# Changing a nanobody against a 4'-phosphopantetheinyl transferase domain protein

The target is a 4'-phosphopantetheinyl transferase N-terminal domain-containing protein from Pseudomonadota.

Target sequence: MQKKSSSSYHAEQVLATMLPSPPFYFEICDTPKDQRALHKSELSLITGASIKRQQDFCTGRFCAHQVLEKMGYKDIPLLADQYGAPLWPSGITGSISHSGGKAAAVAVQKKTFAH

Starting nanobody, numbered sequentially along the chain: EVQLQASGGGLVQAGGSLRLSCAASGRTSSIYVMAWFRQAPGKEREFVTAILLIFNVKSYTDSVKGRFTISRDNAKNTVYLEMNSLKPEDTAVYYCATMTRPGYVGNPDIEEYDYWGQGTQVTVSS

A model of the two together, with the target as the first chain:
Amino acid sequence: MQKKSSSSYHAEQVLATMLPSPPFYFEICDTPKDQRALHKSELSLITGASIKRQQDFCTGRFCAHQVLEKMGYKDIPLLADQYGAPLWPSGITGSISHSGGKAAAVAVQKKTFAH
Amino acid sequence: EVQLQASGGGLVQAGGSLRLSCAASGRTSSIYVMAWFRQAPGKEREFVTAILLIFNVKSYTDSVKGRFTISRDNAKNTVYLEMNSLKPEDTAVYYCATMTRPGYVGNPDIEEYDYWGQGTQVTVSS
């Protein structure tokens, strides 16, 4: 069974298990995006998807890139594993939520809290 | 255009429990984060806990982790702070605050919060 990105559950589970409580970065993107918002290496992730799925994906990735920029990770593609989960940069954990052309993203630096 | 009302404070003996409420009104659809801060006499206001509403993601300052729990009532635009195992050093005025813009949640992020309640007094006696 492929797990759909239910980002509120996934983000809550990941961040709730970290010790100590991390600070986190978040972004809200309420302007729908299209392929122009993606890094080139992300384009294959929407191959064959419906127009609505492409819009949700592009808006979600745009939002996640904004969060990563705040954390100092500029121009980094956010690819996916075989189950569709985002492959965050090493030392980063996060989540993406999207619906109806809007998106939100949250991410946290794991190394900061291990210290 | 967001108004916050904190309530539920009081006097309690060490080891006791209290539940604070923060009710939001006005343009509540713009609220992304609701948080609790506290200020003891002669001290600076400090972060206690926050919840990022869309993800239900919570953050706690180290001194309260495991003792305090932030939660929300989806139907009432209200968050709660359940405080257990209270200590005299928890004595403070507790303020709720909101973020209506994206940003950073963690200590020290007080400037990220744009609306504030009046506060509610918590006093923990020995």
């Amino acid at each position: 069974m492929q797990k759909k990105s239910s980002s509120s559950y996934h983000a809550e589970q990941v961040l709730a298990t970290m010790l100590p409580s991390p600070p986190f970065y978040f972004e809200i993107c309420d302007t729908p995006k299209d392929q122009r918002a993606l890094h080139k290496s992300e384009l294959s992730l929407i191959t064959g998807a419906s127009i609505k799925r492409q819009q949700d994906f592009c808006t979600g990735r745009f939002c996640a890139h904004q969060v990563l920029e705040k954390m100092g990770y500029k121009d980094i593609p956010l690819l996916a594993d075989q189950y569709g989960a985002p492959l965050w940069p090493s030392g980063i954990t996060g989540s993406i939520s999207h619906s109806g052309g809007k998106a939100a993203a949250v991410a946290v630096q794991k190394k900061t809290f291990a210290h | 255009e967001v108004q916050l009302q904190a309530s539920g404070g009081g006097l309690v003996q060490a080891g006791g429990s209290l539940r604070l409420s923060c009710a939001a009104s006005g343009r509540t659809s713009s609220i992304y984060v609701m948080a609790w801060f506290r200020q003891a006499p002669g001290k600076e206001r400090e972060f206690v806990t926050a919840i990022l509403l869309i993800f239900n993601v919570k953050s706690y300052t180290d001194s309260v982790k495991g003792r305090f729990t932030i939660s929300r009532d989806n139907a009432k635009n209200t968050v709660y702070l359940e405080m257990n195992s209270l200590k005299p050093e928890d004595t403070a005025v507790y303020y709720c605050a909101t973020m209506t813009r994206p940003g950073y949640v963690g200590n020290p992020d007080i400037e990220e919060y744009d609306y504030w309640g009046q506060g509610t007094q918590v006093t923990v006696s020995s």

All structures and outcomes here are computed predictions, untested by experiment.

## G103S

Problem: In the binder's CDR3 loop, G103 makes a backbone-to-backbone hydrogen bond with target F26. How does serine compare?

Solution: Predicted binding is reduced, so glycine stays. The candidate has no reliable pose, but a side chain may crowd this close backbone pairing.

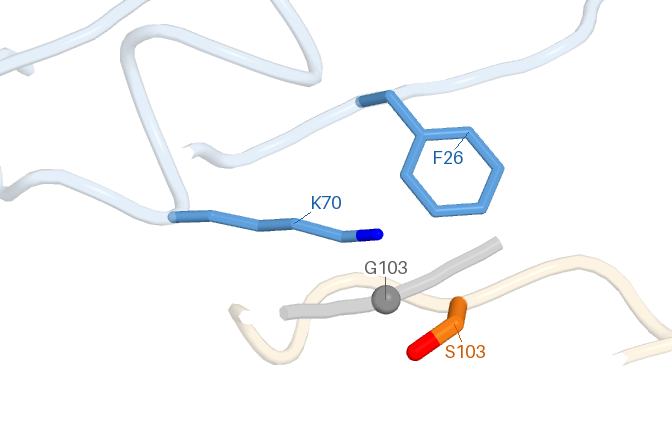
G103S laid onto the earlier pose near target F26 and K70, with the old residue gray, the new one orange and target residues blue. These views use one predicted model apiece and draw its polar contacts as dashes; the text goes by what most predictions agree on, which may be fewer bonds.

## N56R

Problem: Binder N56, in CDR2, rests against target E12 and hydrogen-bonds to it. What does arginine do here?

Solution: It brings a predicted gain and is carried forward. R56 holds no consistent contact in this candidate, so contacts do not explain the result. Longer-range attraction to the acidic E12 is one possibility.

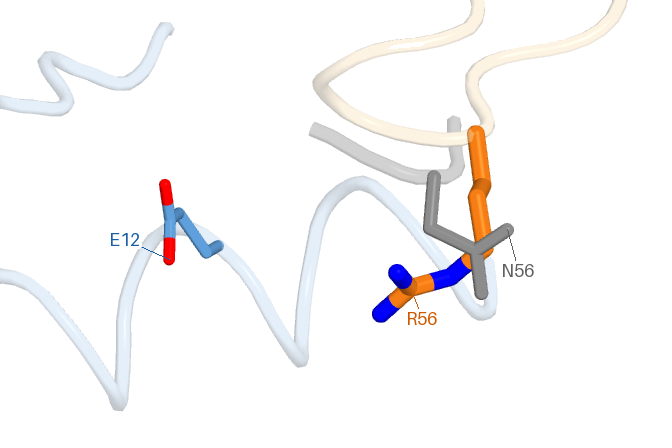
N56R beside target E12.

## R56W/G103Y

Problem: Binder R56 has no settled partner, while G103 bonds to the backbone of target F26. What happens with tryptophan and tyrosine, respectively?

Solution: The candidate ranks far worse than the best design so far and is dropped. No dependable pose emerges. Crowding at 103 would fit the serine result, but either change could be responsible.

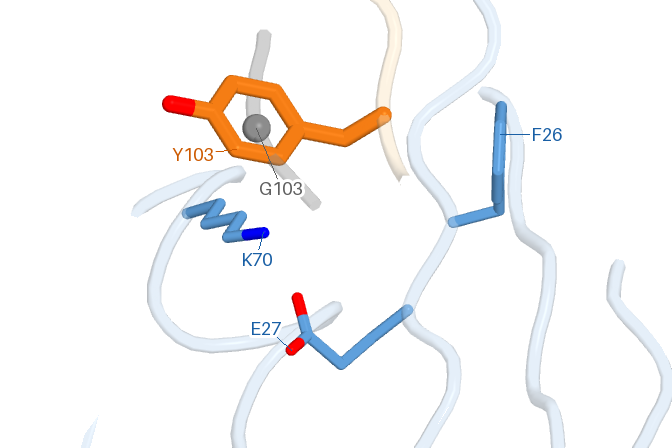
G103Y with target F26, E27 and K70.

## Y32D/K58Q

Problem: Binder Y32, in CDR1, lies against target F26 and I28, while K58, in CDR2, grazes target S21, P22 and F24. How do aspartate at 32 and glutamine at 58 fare?

Solution: The predicted loss is large, and neither is kept. The binder's placement becomes uncertain. Putting a charge against hydrophobic side chains is a plausible cost, though K58Q may contribute too.

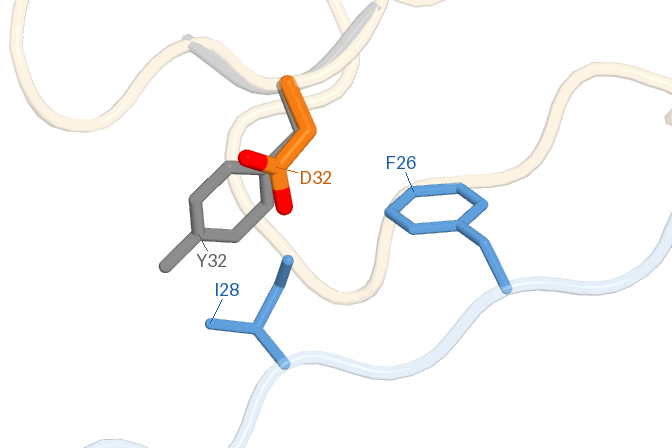
Y32D laid onto the earlier pose, with target F26 and I28.

## Y104R/N107G

Problem: In CDR3, binder Y104 sits against target P23 and Y25, and N107 has no persistent contact. What follows from arginine at 104 and glycine at 107?

Solution: Predicted affinity increases, and both changes are kept. R104 retains the same partners, plausibly through its long aliphatic stem, while G107 brushes target P23. This candidate alone cannot divide the credit.

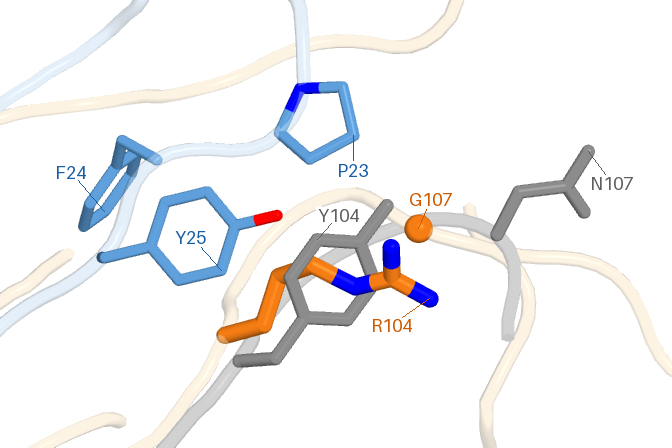
Y104R/N107G with target P23, F24 and Y25.

## Y32I

Problem: The ring of binder Y32 meets target F26 and I28. How does isoleucine, hydrophobic but branched, compare?

Solution: The modelled interaction gets much weaker, so tyrosine stays. I32 touches both residues, but CDR2 contacts shift. Binder L52 loses target V106, binder I54 loses target A104, and binder F55 trades target S95 for H98 and S99. The broad ring may help seat the whole nanobody.

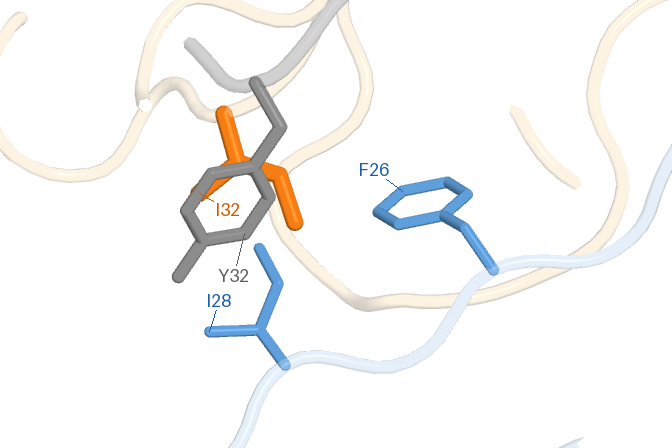
Y32I against target F26 and I28.

## V105I

Problem: Binder V105, in CDR3, pairs its backbone with target F24 and contacts both F24 and F26. What does isoleucine's extra carbon do?

Solution: Predicted affinity decreases, and the change is dropped. I105 keeps the hydrogen bond and both partners, so the contacts offer no explanation. Its particular branched shape may fit less comfortably.

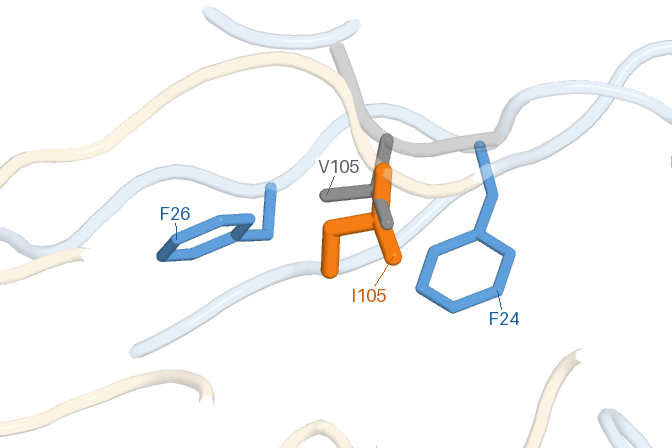
V105I with target F24 and F26.

## F55L

Problem: Binder F55, in CDR2, covers the target strand residues S95, S97, A104, A105 and V106. What is the effect of leucine?

Solution: Predicted binding is essentially unchanged, and F55 is retained. L55 reaches only target A104 and V106, suggesting that covering this nonpolar patch matters more than having an aromatic ring.

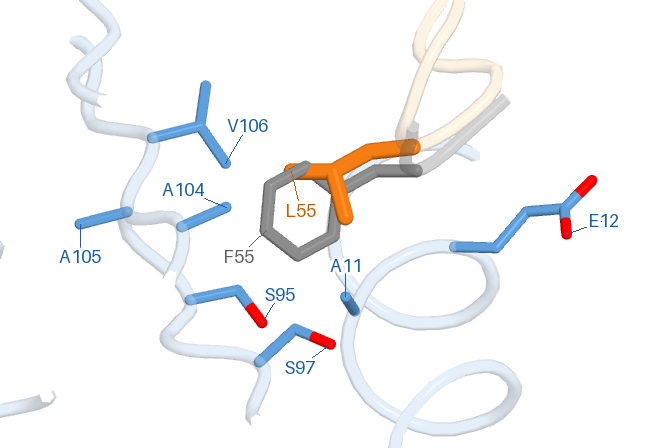
F55L among target residues including S95, S97, A104 and V106.

## G107N

Problem: Binder G107 lightly touches target P23. What happens if asparagine returns while binder R104 remains?

Solution: This candidate ranks worse, so G107 stays. N107 skims P23 just as glycine does, leaving contacts uninformative. The reversal shows that glycine helps alongside R104, perhaps by allowing a loop conformation that is harder for asparagine.

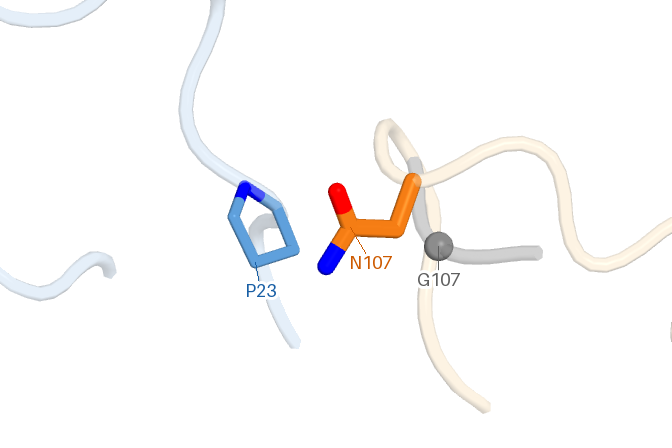
G107N near target P23.

## V105F

Problem: Binder V105 lies against target F24 and F26, with a backbone hydrogen bond to F24. How does phenylalanine fare?

Solution: Predicted binding is greatly improved, making this the best design so far. F105 keeps the bond and both partners, although binder L52 loses contact with target F24. With no new partner to explain the gain, a likely inference is that a flat ring fits the two target rings better than valine or isoleucine does.

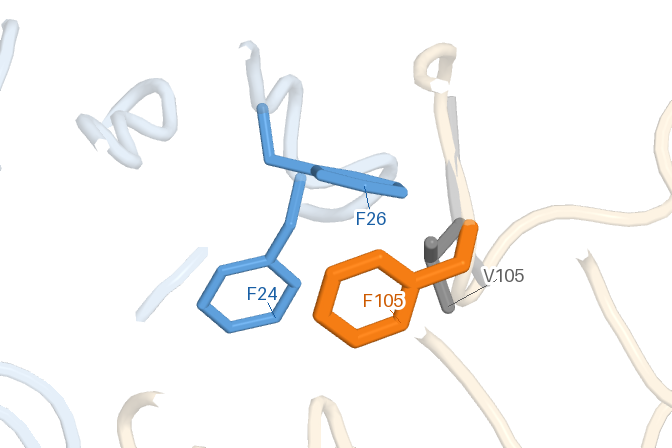
V105F with target F24 and F26.

## G106S

Problem: Binder G106, in CDR3, makes glancing contact with target P22 and P23. What does serine do here?

Solution: Predicted affinity decreases sharply, and glycine is retained. S106 presses against P23, but binder S59 loses target F24 and binder P102 loses target I28. The side chain may shift the loop, gaining local contact at the expense of the wider fit.

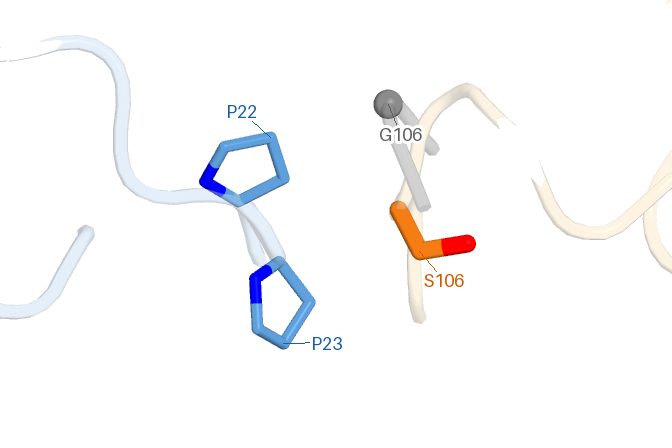
G106S beside target P22 and P23.

## F55R

Problem: Binder F55 now contacts target A11, S95, I96, S97, A104, A105 and V106. How does arginine compare?

Solution: It ranks far worse and is not kept. R55 forms a salt bridge with target E12, hydrogen-bonds to S95 and S97, and lies against E12, S97 and A104. These bonds probably cannot repay the lost nonpolar packing and the cost of stripping water from a charge.

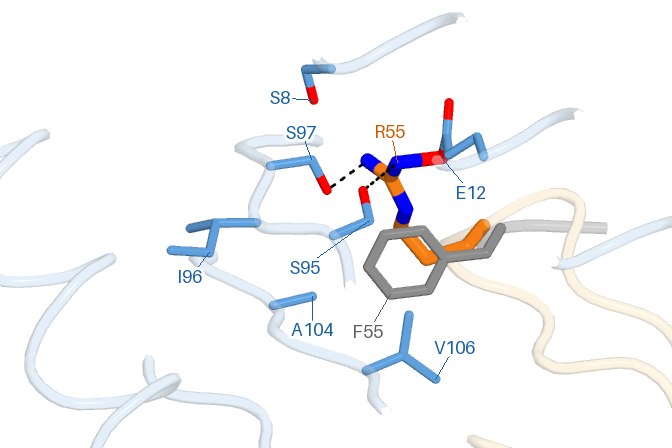
F55R among target residues including E12, S95, S97 and A104.

## Y32V/F105L

Problem: Binder Y32 touches target F26 and I28, and binder F105 touches target F24 and F26. What if they become valine and leucine, respectively?

Solution: A large predicted loss follows, so both rings stay. V32 keeps its partners. L105 still touches and bonds to target F24 but loses F26, and binder P102 loses target I28. Thinner coverage around target F26 is a likely cause, though neither change is isolated.

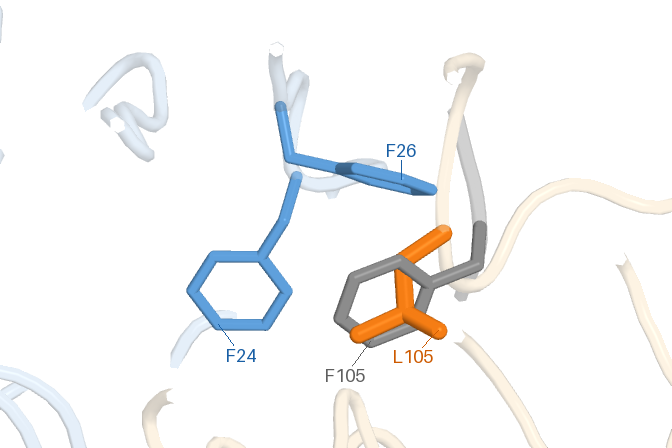
F105L with target F24 and F26.

## S59D/G103R

Problem: Binder S59, in CDR2, rests on target F24, and binder G103 pairs with the backbone of target F26. What do aspartate at 59 and arginine at 103 produce?

Solution: Predicted binding is greatly reduced, and both are dropped. R103 keeps the backbone bond, while D59 meets target P22 instead of F24. Binder L52 trades target V106 for F24, binder I54 gains target I28, and binder F55 trades target S95 and I96 for L19. This suggests that CDR2 settles less favorably, through either change or both.

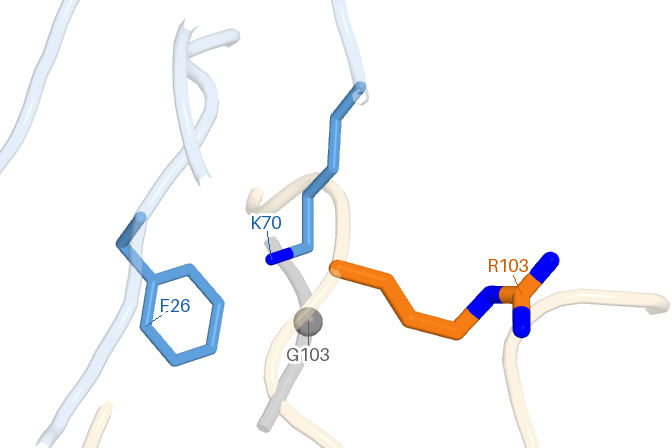
G103R near target F26 and K70.

## S59T

Problem: Binder S59 contacts target F24. What difference does threonine's added methyl group make?

Solution: The candidate ranks about the same, and serine stays. T59 also touches F24, so either small, neutral side chain seems to fit.

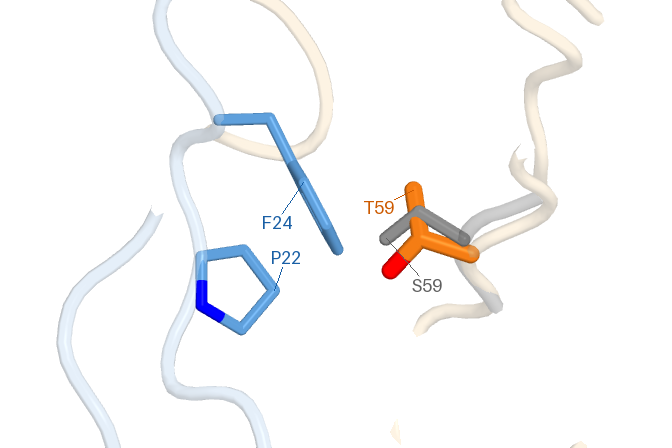
S59T with target P22 and F24.

## F55K

Problem: Binder F55 sits against target A11 and the strand segments S95 to S97 and A104 to V106. What happens with lysine?

Solution: The modelled interaction gets weaker, so F55 remains. K55 hydrogen-bonds to target S95 and touches S97, and binder D62 gains a hydrogen bond to target S21. As with arginine, polar contacts appear not to replace the nonpolar packing.

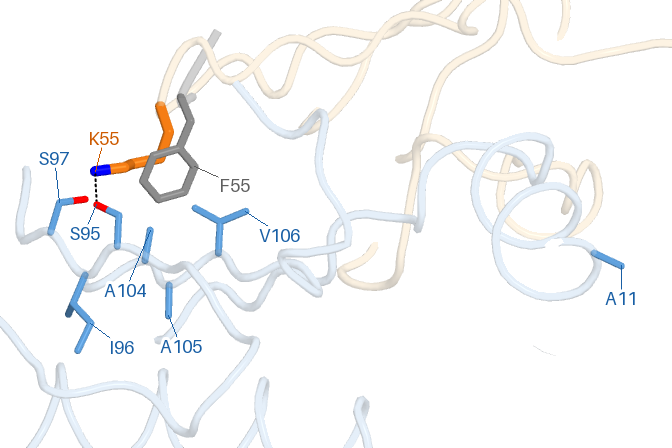
F55K among target residues including S95, S97, A104 and V106.

## K58R

Problem: Binder K58 now only skims target E12 and F24. How does arginine fare?

Solution: Predicted binding is about unchanged, and lysine is retained. R58 forms a salt bridge with E12, but competition from water may leave little net benefit.

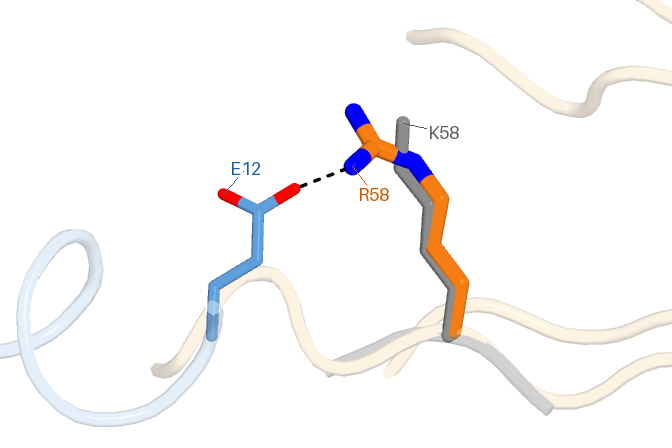
K58R beside target E12.

## The overall best design

The best design carries N56R/Y104R/V105F/N107G. It ranks far better than the starting nanobody, and its interface is predicted with confidence.

Final sequence: EVQLQASGGGLVQAGGSLRLSCAASGRTSSIYVMAWFRQAPGKEREFVTAILLIFRVKSYTDSVKGRFTISRDNAKNTVYLEMNSLKPEDTAVYYCATMTRPGRFGGPDIEEYDYWGQGTQVTVSS

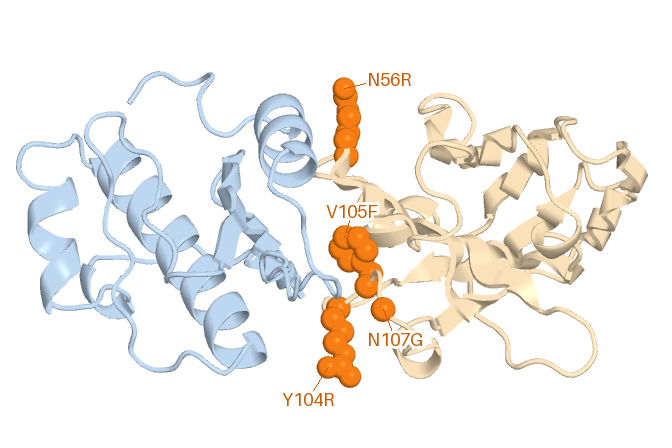
The final complex, with the target pale blue, the binder pale orange and side chains that differ from the start as orange spheres.

## What this target wants from a binder

The predictions favor aromatic side chains at binder positions 32 and 105, covering the hydrophobic surface of target F24, F26 and I28. Binder V33, L52, V57, M99 and P102 add packing there, while positions 103 and 105 hydrogen-bond to the target backbone. Position 55 favors a hydrophobic residue, phenylalanine or leucine, over target A104 and V106.

Around this core, glycine is preferred at binder positions 103, 106 and 107, and arginine over asparagine at 56. Arginine is accommodated at 104, serine or threonine suits 59, and lysine or arginine suits 58.

The predictions disfavor removing the ring at 32, branched aliphatic residues at 105, side chains on those CDR3 glycines, and positive charge at 55. A new salt bridge or hydrogen bond does not by itself ensure a predicted gain, especially when it displaces nonpolar packing.